# Fitting a helical minibinder to a bacterial transposase domain

How do you grip a surface that is both oily and charged? Our target, a bacterial transposase IS200-like domain-containing protein, presents a largely helical site where aromatic and aliphatic side chains lie among amides and carboxylates. A binder has to cover the greasy parts while offering partners to any polar groups it takes away from water.

Here is the target: MAQRQNTISANYYYHVFNRGIDRRIIFQEEEDLKYFLDRMRDFNNTQTVGGIFRQNLPLNQKLRSPASQLVSVVAYCLLPNHFHLILKSNTNDGIAKFMQRLCTGYVKFFNNKYRRSGALFQGRFKANQIEGHEALPFLSVYINLNYRHHRINPQENLIKSSFFGYLNEYDDILDIDEVKKITKEIDSYKEYAYQQSDYFTENKDYIKNMDED

And here is our starting binder, 73 residues long: HLSMKKMVLLGMIGFTLYLIKQFQNFLDDAIRDDINNGYESDASRKRKAAFRTVIKELKAKLAVLWKQFKAAP

Modelled complex:
């Protein structure tokens, strides 16, 4: 089993994450979060970014077709020094292309804004296949409620997650059809999510160690 | 059509499996690093042992969760 277990294949779900180098803060201001979120929307296209802009169409029109998306964004959370996503790859290389565009664009933005150079992230993004679609609703709660909010100064509000997109069934980044699919058998997503708090409390140290490694 | 209780337990089972996979990956990466370096430090040995302990504990928790799932109405 000591082989490439991180081969990404179309139509599977992945937990995708990265963090700042040496636990560096990567989202310092609200503008930084907004830039990252906007790029998650804008860079999710099978066409190259240059090709999108050359078509002389509003960017949101170029990105509205589901058939043109590299990935389906199922869940996201952005925290001060790391992020977690649940992505479905629509092609074999969809996640790799999407993540390369997103992270490269963000590093250029961040380094220019804060007048720095060099690496921002701790190496290449991690992507782990989520086996068993029955686990997806629970993993969405892990991302959406982000039990780690208690480690972040709540007065700064530099946390963004897809939780309200699940509650309202609308978010311009999420693939709402995938959200509806994974929550189809759940009468109240809010109730389902809050009934899991004991599990997260009992397993807090395992989850913290996973996030720090 | 599963009850809310069974759906929550199934999710807990799935996330516990996910945690096991993450710690197995961490262990595999640490083993690969030691092989590539041709050397195992004391720190690396202790880190790998901790990962093995976590995996064992999570597998025990998984077994309990399966029993709870089968027993749930």

The binder's first helix supplies most of the contacts, with its second helix alongside. We will compare a series of variants, each against the best design so far, which we call the baseline. Every structure and outcome comes from computer modelling of the interface, and none has been measured in a laboratory.

## Round 1: M12R

We begin on the first helix with M12R. The binder's Met12 rests against the target's Phe138 and Tyr199.

This variant is predicted to bind far more tightly, and it becomes the baseline. Arginine keeps the aromatic contacts and adds hydrogen bonds to the target's Gln196 and the backbone of Gln195. The binder's Val8 also gains contacts with these glutamines. Arginine probably suits the spot because its hydrocarbon stem can lie along the rings while its tip reaches polar partners.

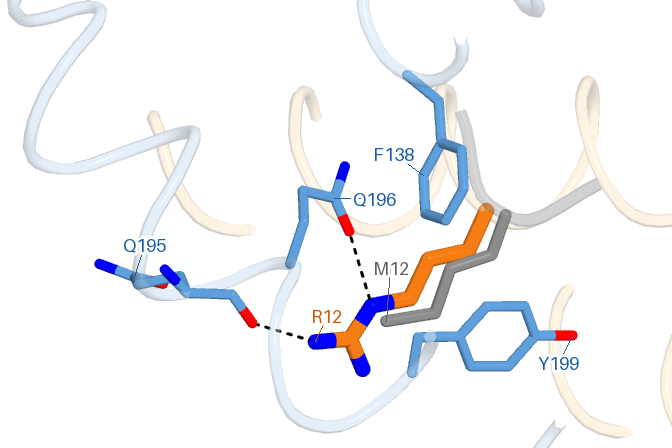
M12R, with the old side chain in gray, the new one in orange, and the target's Phe138, Gln195, Gln196 and Tyr199 in blue. Each close-up shows one of several predicted models, with close polar atoms joined by dashes; the description keeps to bonds found in a majority of the models.

## Round 2: G14K and E57V

Next come G14K and E57V. On the first helix, Gly14 only grazes the target's Glu134 and Ala135; on the second, Glu57 hydrogen-bonds to the target's Tyr206.

Computed binding goes down sharply, so the baseline stays. Lysine now presses against Glu134 and Ala135, while valine gives up the hydrogen bond. Crowding where glycine sat, the lost bond, or both could be responsible.

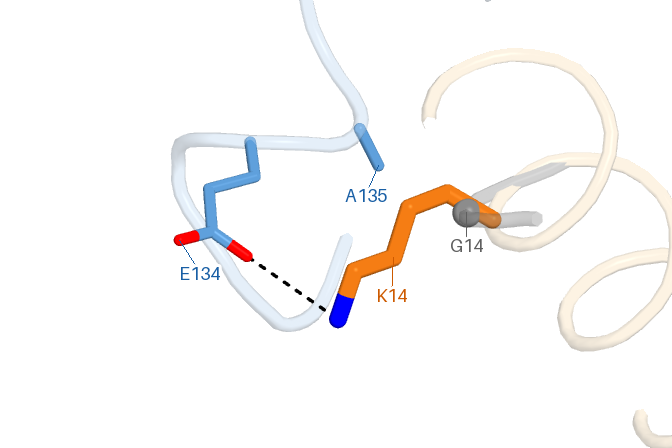
G14K beside the target's Glu134 and Ala135.

## Round 3: F23L and R47I

Now consider F23L and R47I. The binder's Phe23, on the first helix, lies against the target's Tyr206 and Asn209. Its Arg47, on the second, forms a salt bridge with the target's Asp213.

The variant is predicted to bind more weakly and is set aside. Neither new side chain stays in touch with the target, and the binder's Gln22 and Phe26 lose the target's Met210. The shorter replacements apparently cannot span the gap, though we cannot divide the cost between them.

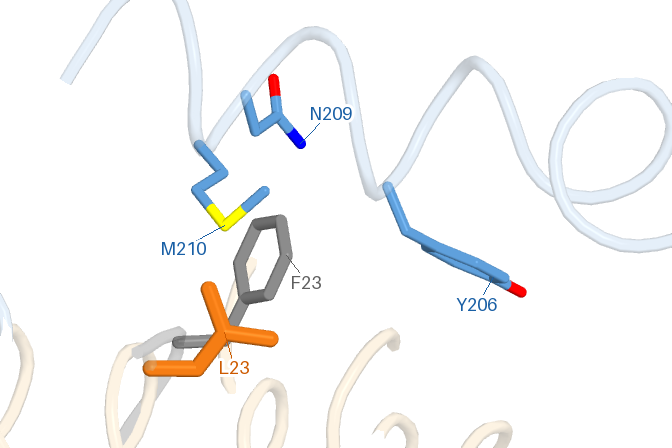
F23L with the target's Tyr206, Asn209 and Met210.

## Round 4: L19Y and L65V

L19Y and L65V alter a leucine on each helix. The binder's Leu19 touches the target's Met210, and its Leu65 touches the target's Tyr199.

Computed binding goes down, and we keep both leucines. The new tyrosine reaches the target's Ile207 as well as Met210, but valine scarcely reaches Tyr199. A ring may be too bulky at position 19, or the thinner packing at 65 may be costly.

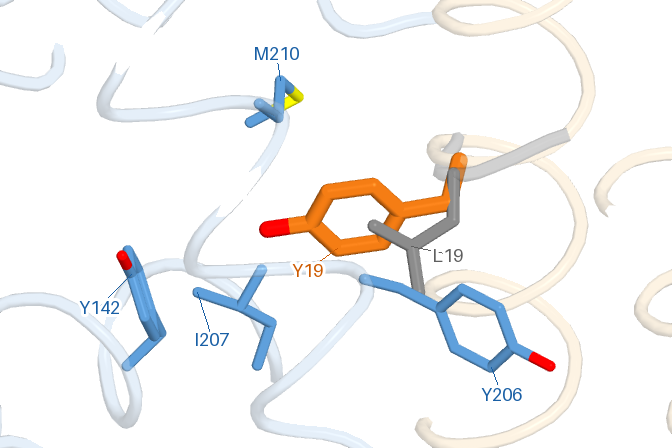
L19Y among the target's Tyr142, Tyr206, Ile207 and Met210.

## Round 5: L10R

L10R places a positive charge on the first helix, where Leu10 sits against the target's Glu134.

Computed binding is essentially unchanged, so leucine stays. Arginine keeps that contact and adds a salt bridge to the target's Glu185, in a loop. The attraction may only repay the cost of pulling charges from water and restraining a flexible side chain.

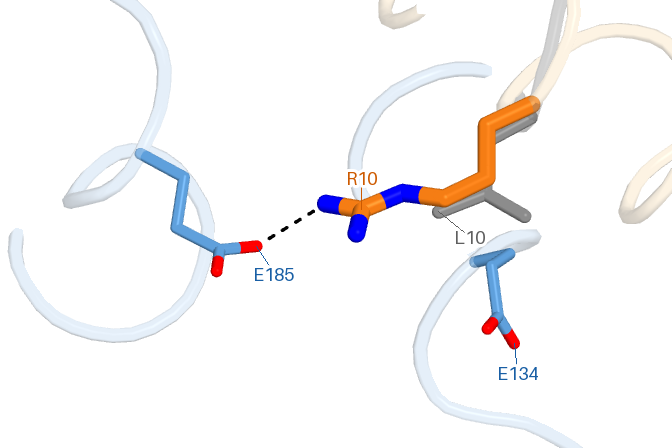
L10R near the target's Glu134 and Glu185.

## Round 6: V8I and Y18M

V8I and Y18M both lie on the first helix. Val8 contacts the target's Tyr192 and Gln195, with a backbone hydrogen bond to Gln196. The binder's Tyr18 hydrogen-bonds to the target's His15 and nestles among Asn128, Ile130, Leu139 and Met210.

This pair is predicted to bind more weakly, and neither change is kept. Isoleucine preserves valine's contacts, but methionine loses His15 and Asn128. The bond between the binder's Thr16 and the target's Tyr199 also disappears. Losing tyrosine's ring and hydroxyl is a plausible cause, although isoleucine's extra bulk could contribute.

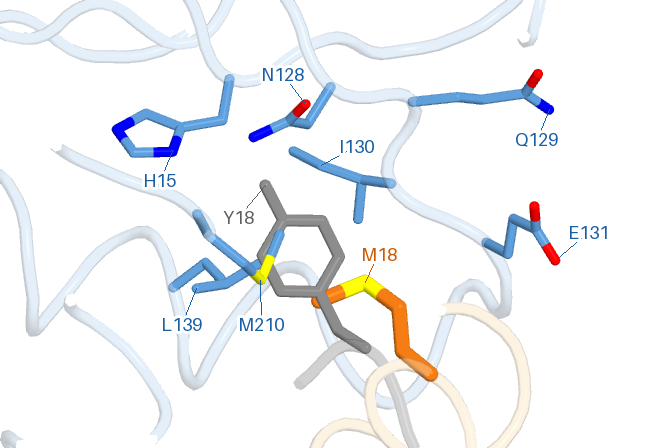
Y18M with target neighbours including His15, Asn128, Ile130, Leu139 and Met210.

## Round 7: H1F

H1F takes us to the binder's amino-terminal loop, where His1 just brushes the target's Glu185.

Computed binding holds level, and histidine remains. Phenylalanine finds no lasting partner, so presumably little is lost and little gained.

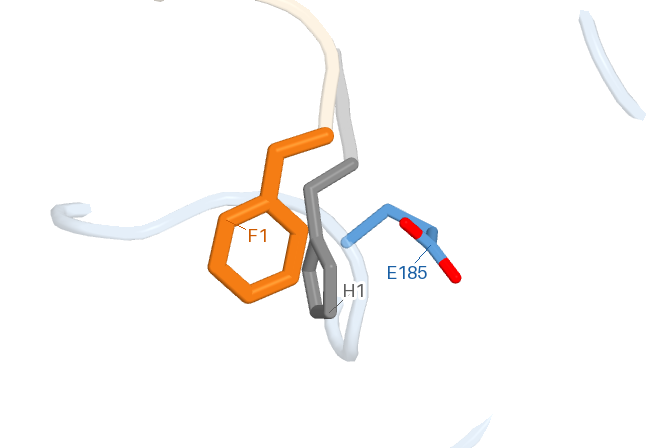
H1F and the target's Glu185.

## Round 8: F23Y

F23Y adds a hydroxyl to the binder ring that meets the target's Tyr206 and Asn209.

The variant is predicted to bind about as tightly as the baseline, which we retain. Tyrosine stays against Tyr206 and hydrogen-bonds to its backbone, but lets go of Asn209. That looks like an even trade.

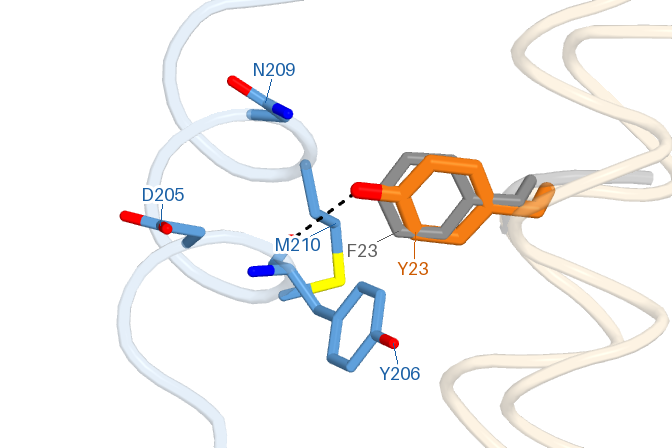
F23Y alongside the target's Asp205, Tyr206, Asn209 and Met210.

## Round 9: F15Y

F15Y makes the same substitution in the middle of the first helix, where Phe15 is surrounded by the target's Phe138, Leu139, Tyr199 and Ile207.

Computed binding hardly moves, and phenylalanine stays. The new ring exchanges the target's Tyr199 for Phe200, while the binder's Thr16 loses its bond to Tyr199. The pocket seems to accommodate either ring by rearranging contacts.

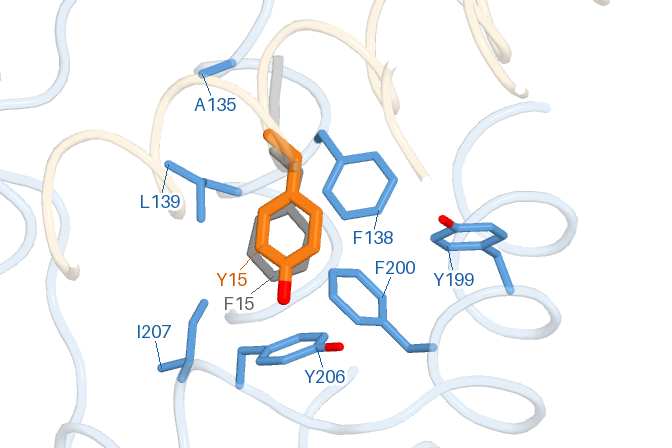
F15Y amid target residues including Phe138, Leu139, Tyr199, Phe200 and Ile207.

## Round 10: F26K and D28N

Farther along that helix are F26K and D28N. Phe26 contacts the target's Met1, Met210 and Asp213, whereas the binder's Asp28 only skims the target's Arg4.

We see no appreciable shift in computed binding, and the baseline stands. Lysine retains only Met210, and asparagine has no stable contact. The binder's Phe23 now reaches the target's Met210, perhaps making up for the missing ring.

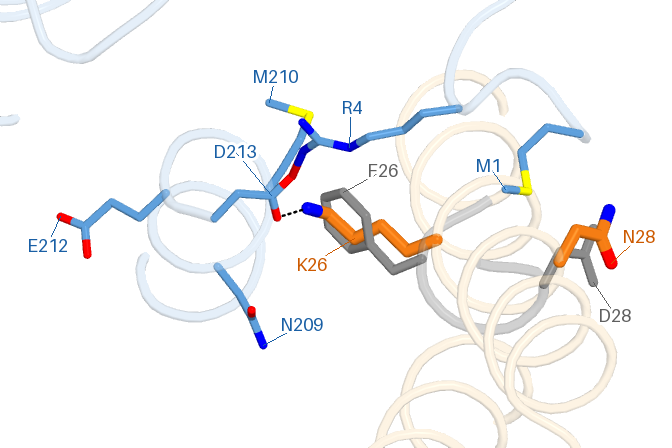
F26K and D28N with target residues including Met1, Arg4, Met210 and Asp213.

## Round 11: M4Y

M4Y sits near the start of the first helix, where Met4 lies across the target's Glu191 and Tyr192.

The design is predicted to bind more weakly, so methionine stays. Tyrosine makes only glancing contact with those residues and the target's Gln195. A flexible chain probably follows this surface better than a rigid ring can.

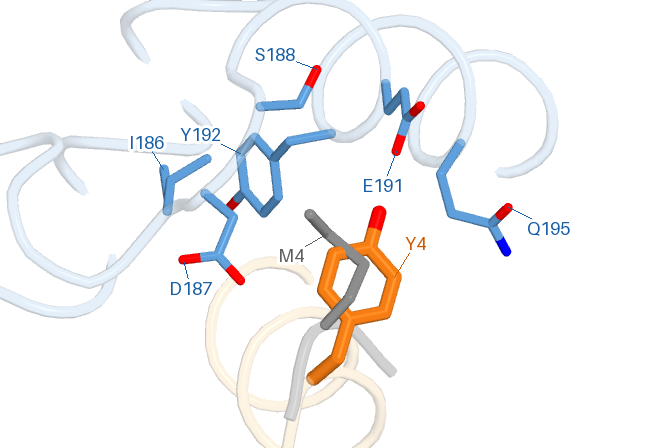
M4Y facing target residues including Glu191, Tyr192 and Gln195.

## Round 12: M7Q and V54F

Now take M7Q and V54F. On the first helix, Met7 leans on the target's loop residues Glu185 and Ile186. On the second, Val54 meets the target's Tyr206.

Computed binding goes up, and both changes enter the baseline. Glutamine hydrogen-bonds to the side chain and backbone of the target's Asp187, which also gains a bond to the binder's His1. Phenylalanine covers the target's Asn209 as well as Tyr206. Better polar pairing, broader packing, or both may explain the gain.

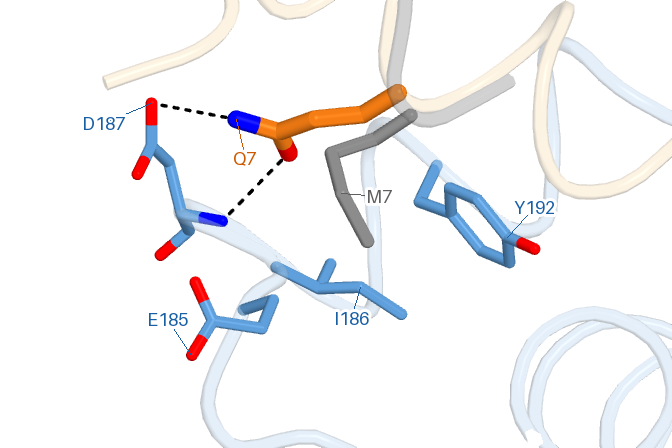
M7Q beside the target's Glu185, Ile186, Asp187 and Tyr192.

## Round 13: F54S and L65M

F54S and L65M both affect the second helix. Phe54 rests on the target's Tyr206 and Asn209, and the binder's Leu65 on the target's Tyr199.

Predicted binding is about the same, so neither is adopted. Serine still touches Tyr206, methionine keeps Tyr199, and the binder's Phe51 picks up the target's Asp213. The ring at 54 thus appears dispensable here. That hints that Gln7 matters more in the previous pair, but compensation by Met65 or Phe51 remains possible.

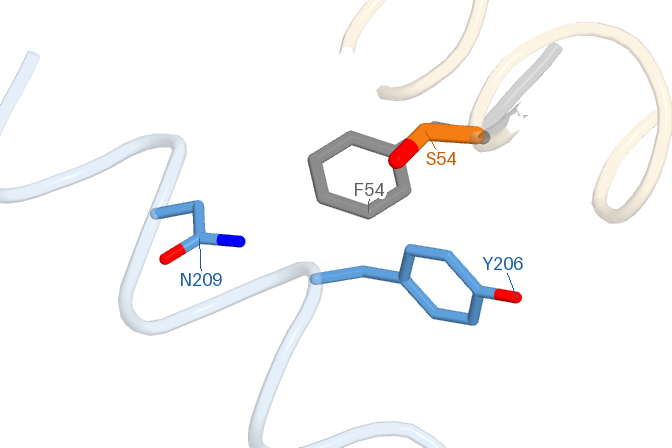
F54S with the target's Tyr206 and Asn209.

## Round 14: F26K and A50M

F26K returns, this time with A50M. The binder's Phe26 now contacts the target's Met210 and Asp213, while Ala50, on the binder's second helix, has no regular partner.

This variant is predicted to bind more tightly, and we carry both changes forward. Lysine keeps Met210 and forms a salt bridge with Asp213, while methionine reaches the target's Asn209. Either addition could help. Notice that the same lysine makes no such bridge in round 10; because the baseline and the companion change both differ, we cannot assign the credit.

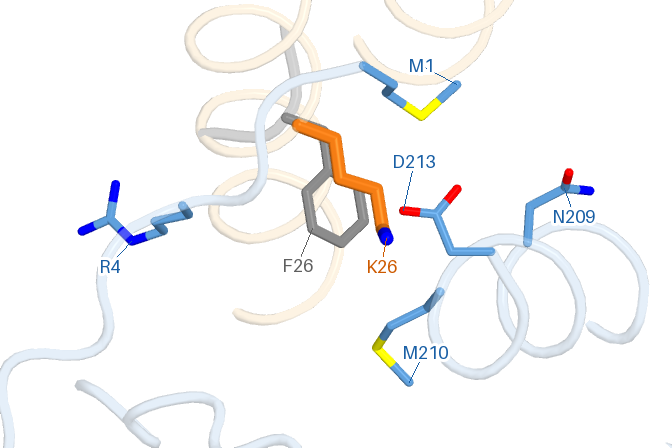
F26K near the target's Met1, Arg4, Asn209, Met210 and Asp213.

## Round 15: R12P and E57K

Here we have R12P and E57K. The binder's Arg12 lies along the target's Phe138 and Tyr199 and bonds to Gln196 and the Gln195 backbone. The binder's Glu57 bonds to the target's Tyr206.

Computed binding goes down steeply, leaving the baseline in place. Proline keeps the aromatic contacts, but the hydrogen bonds vanish at both positions. Lacking a backbone NH, proline may also strain the helix. Both rounds that replace Glu57 fare badly, which suggests its bond matters, although neither tests it alone.

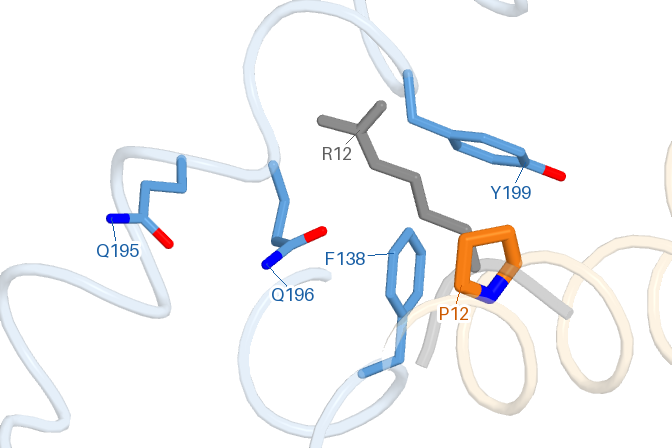
R12P against the target's Phe138, Gln195, Gln196 and Tyr199.

## Round 16: L19F and D33M

L19F and D33M lie on the first helix. Leu19 now contacts the target's Tyr206 and Met210, and the binder's Asp33 is only marginally within reach of the target's Met1.

The pair is predicted to bind more weakly and is left behind. Phenylalanine adds the target's Ile207, methionine finds no settled contact, and the binder's Tyr18 loses the target's Met210. As in round 4, a ring at 19 may disturb its neighbours, though again a second change clouds the inference.

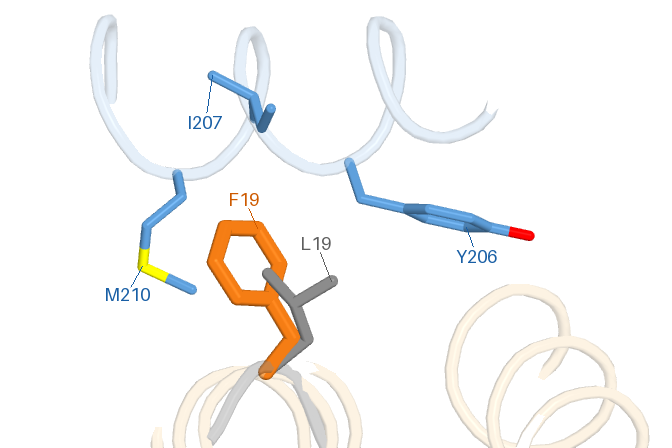
L19F among the target's Tyr206, Ile207 and Met210.

## What this target wants

The best design of the series carries M7Q, M12R, F26K, A50M and V54F. Its interface is modelled with confidence, and it is predicted to bind far more tightly than the start.

Its sequence is: HLSMKKQVLLGRIGFTLYLIKQFQNKLDDAIRDDINNGYESDASRKRKAMFRTFIKELKAKLAVLWKQFKAAP

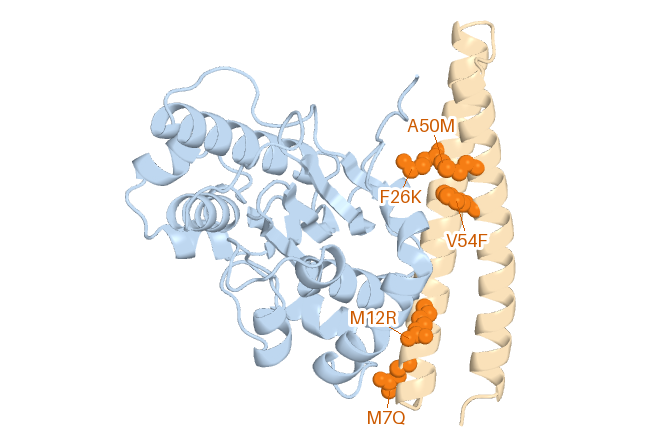
The whole final complex, with the target in pale blue, the binder in pale orange, and side chains that differ from the start as orange spheres.

The predictions favor a hydrophobic face on the binder's first helix: an aromatic ring at 15 and 23, where phenylalanine and tyrosine do about equally well, flexible methionine at 4, and probably tyrosine at 18 and leucine at 19. The clearest preference is for arginine at 12, which serves the target's rings and glutamines at once.

Around that face, the evidence comes from paired changes and is less certain. It favors binder Gln7 at the target's Asp187, and binder Lys26 and Arg47 at the target's Asp213. On the second helix, it favors Met50 against the target's Asn209 and Glu57 bonded to the target's Tyr206, while position 54 appears tolerant.

The predictions argue against tyrosine at binder position 4 and, more tentatively, against proline at 12, lysine at 14, rings at 19 and shorter side chains at 23 and 47. An extra salt bridge or hydrogen bond does not by itself raise computed binding. The models tend to reward side chains that reach a suitable partner while leaving the surrounding packing intact.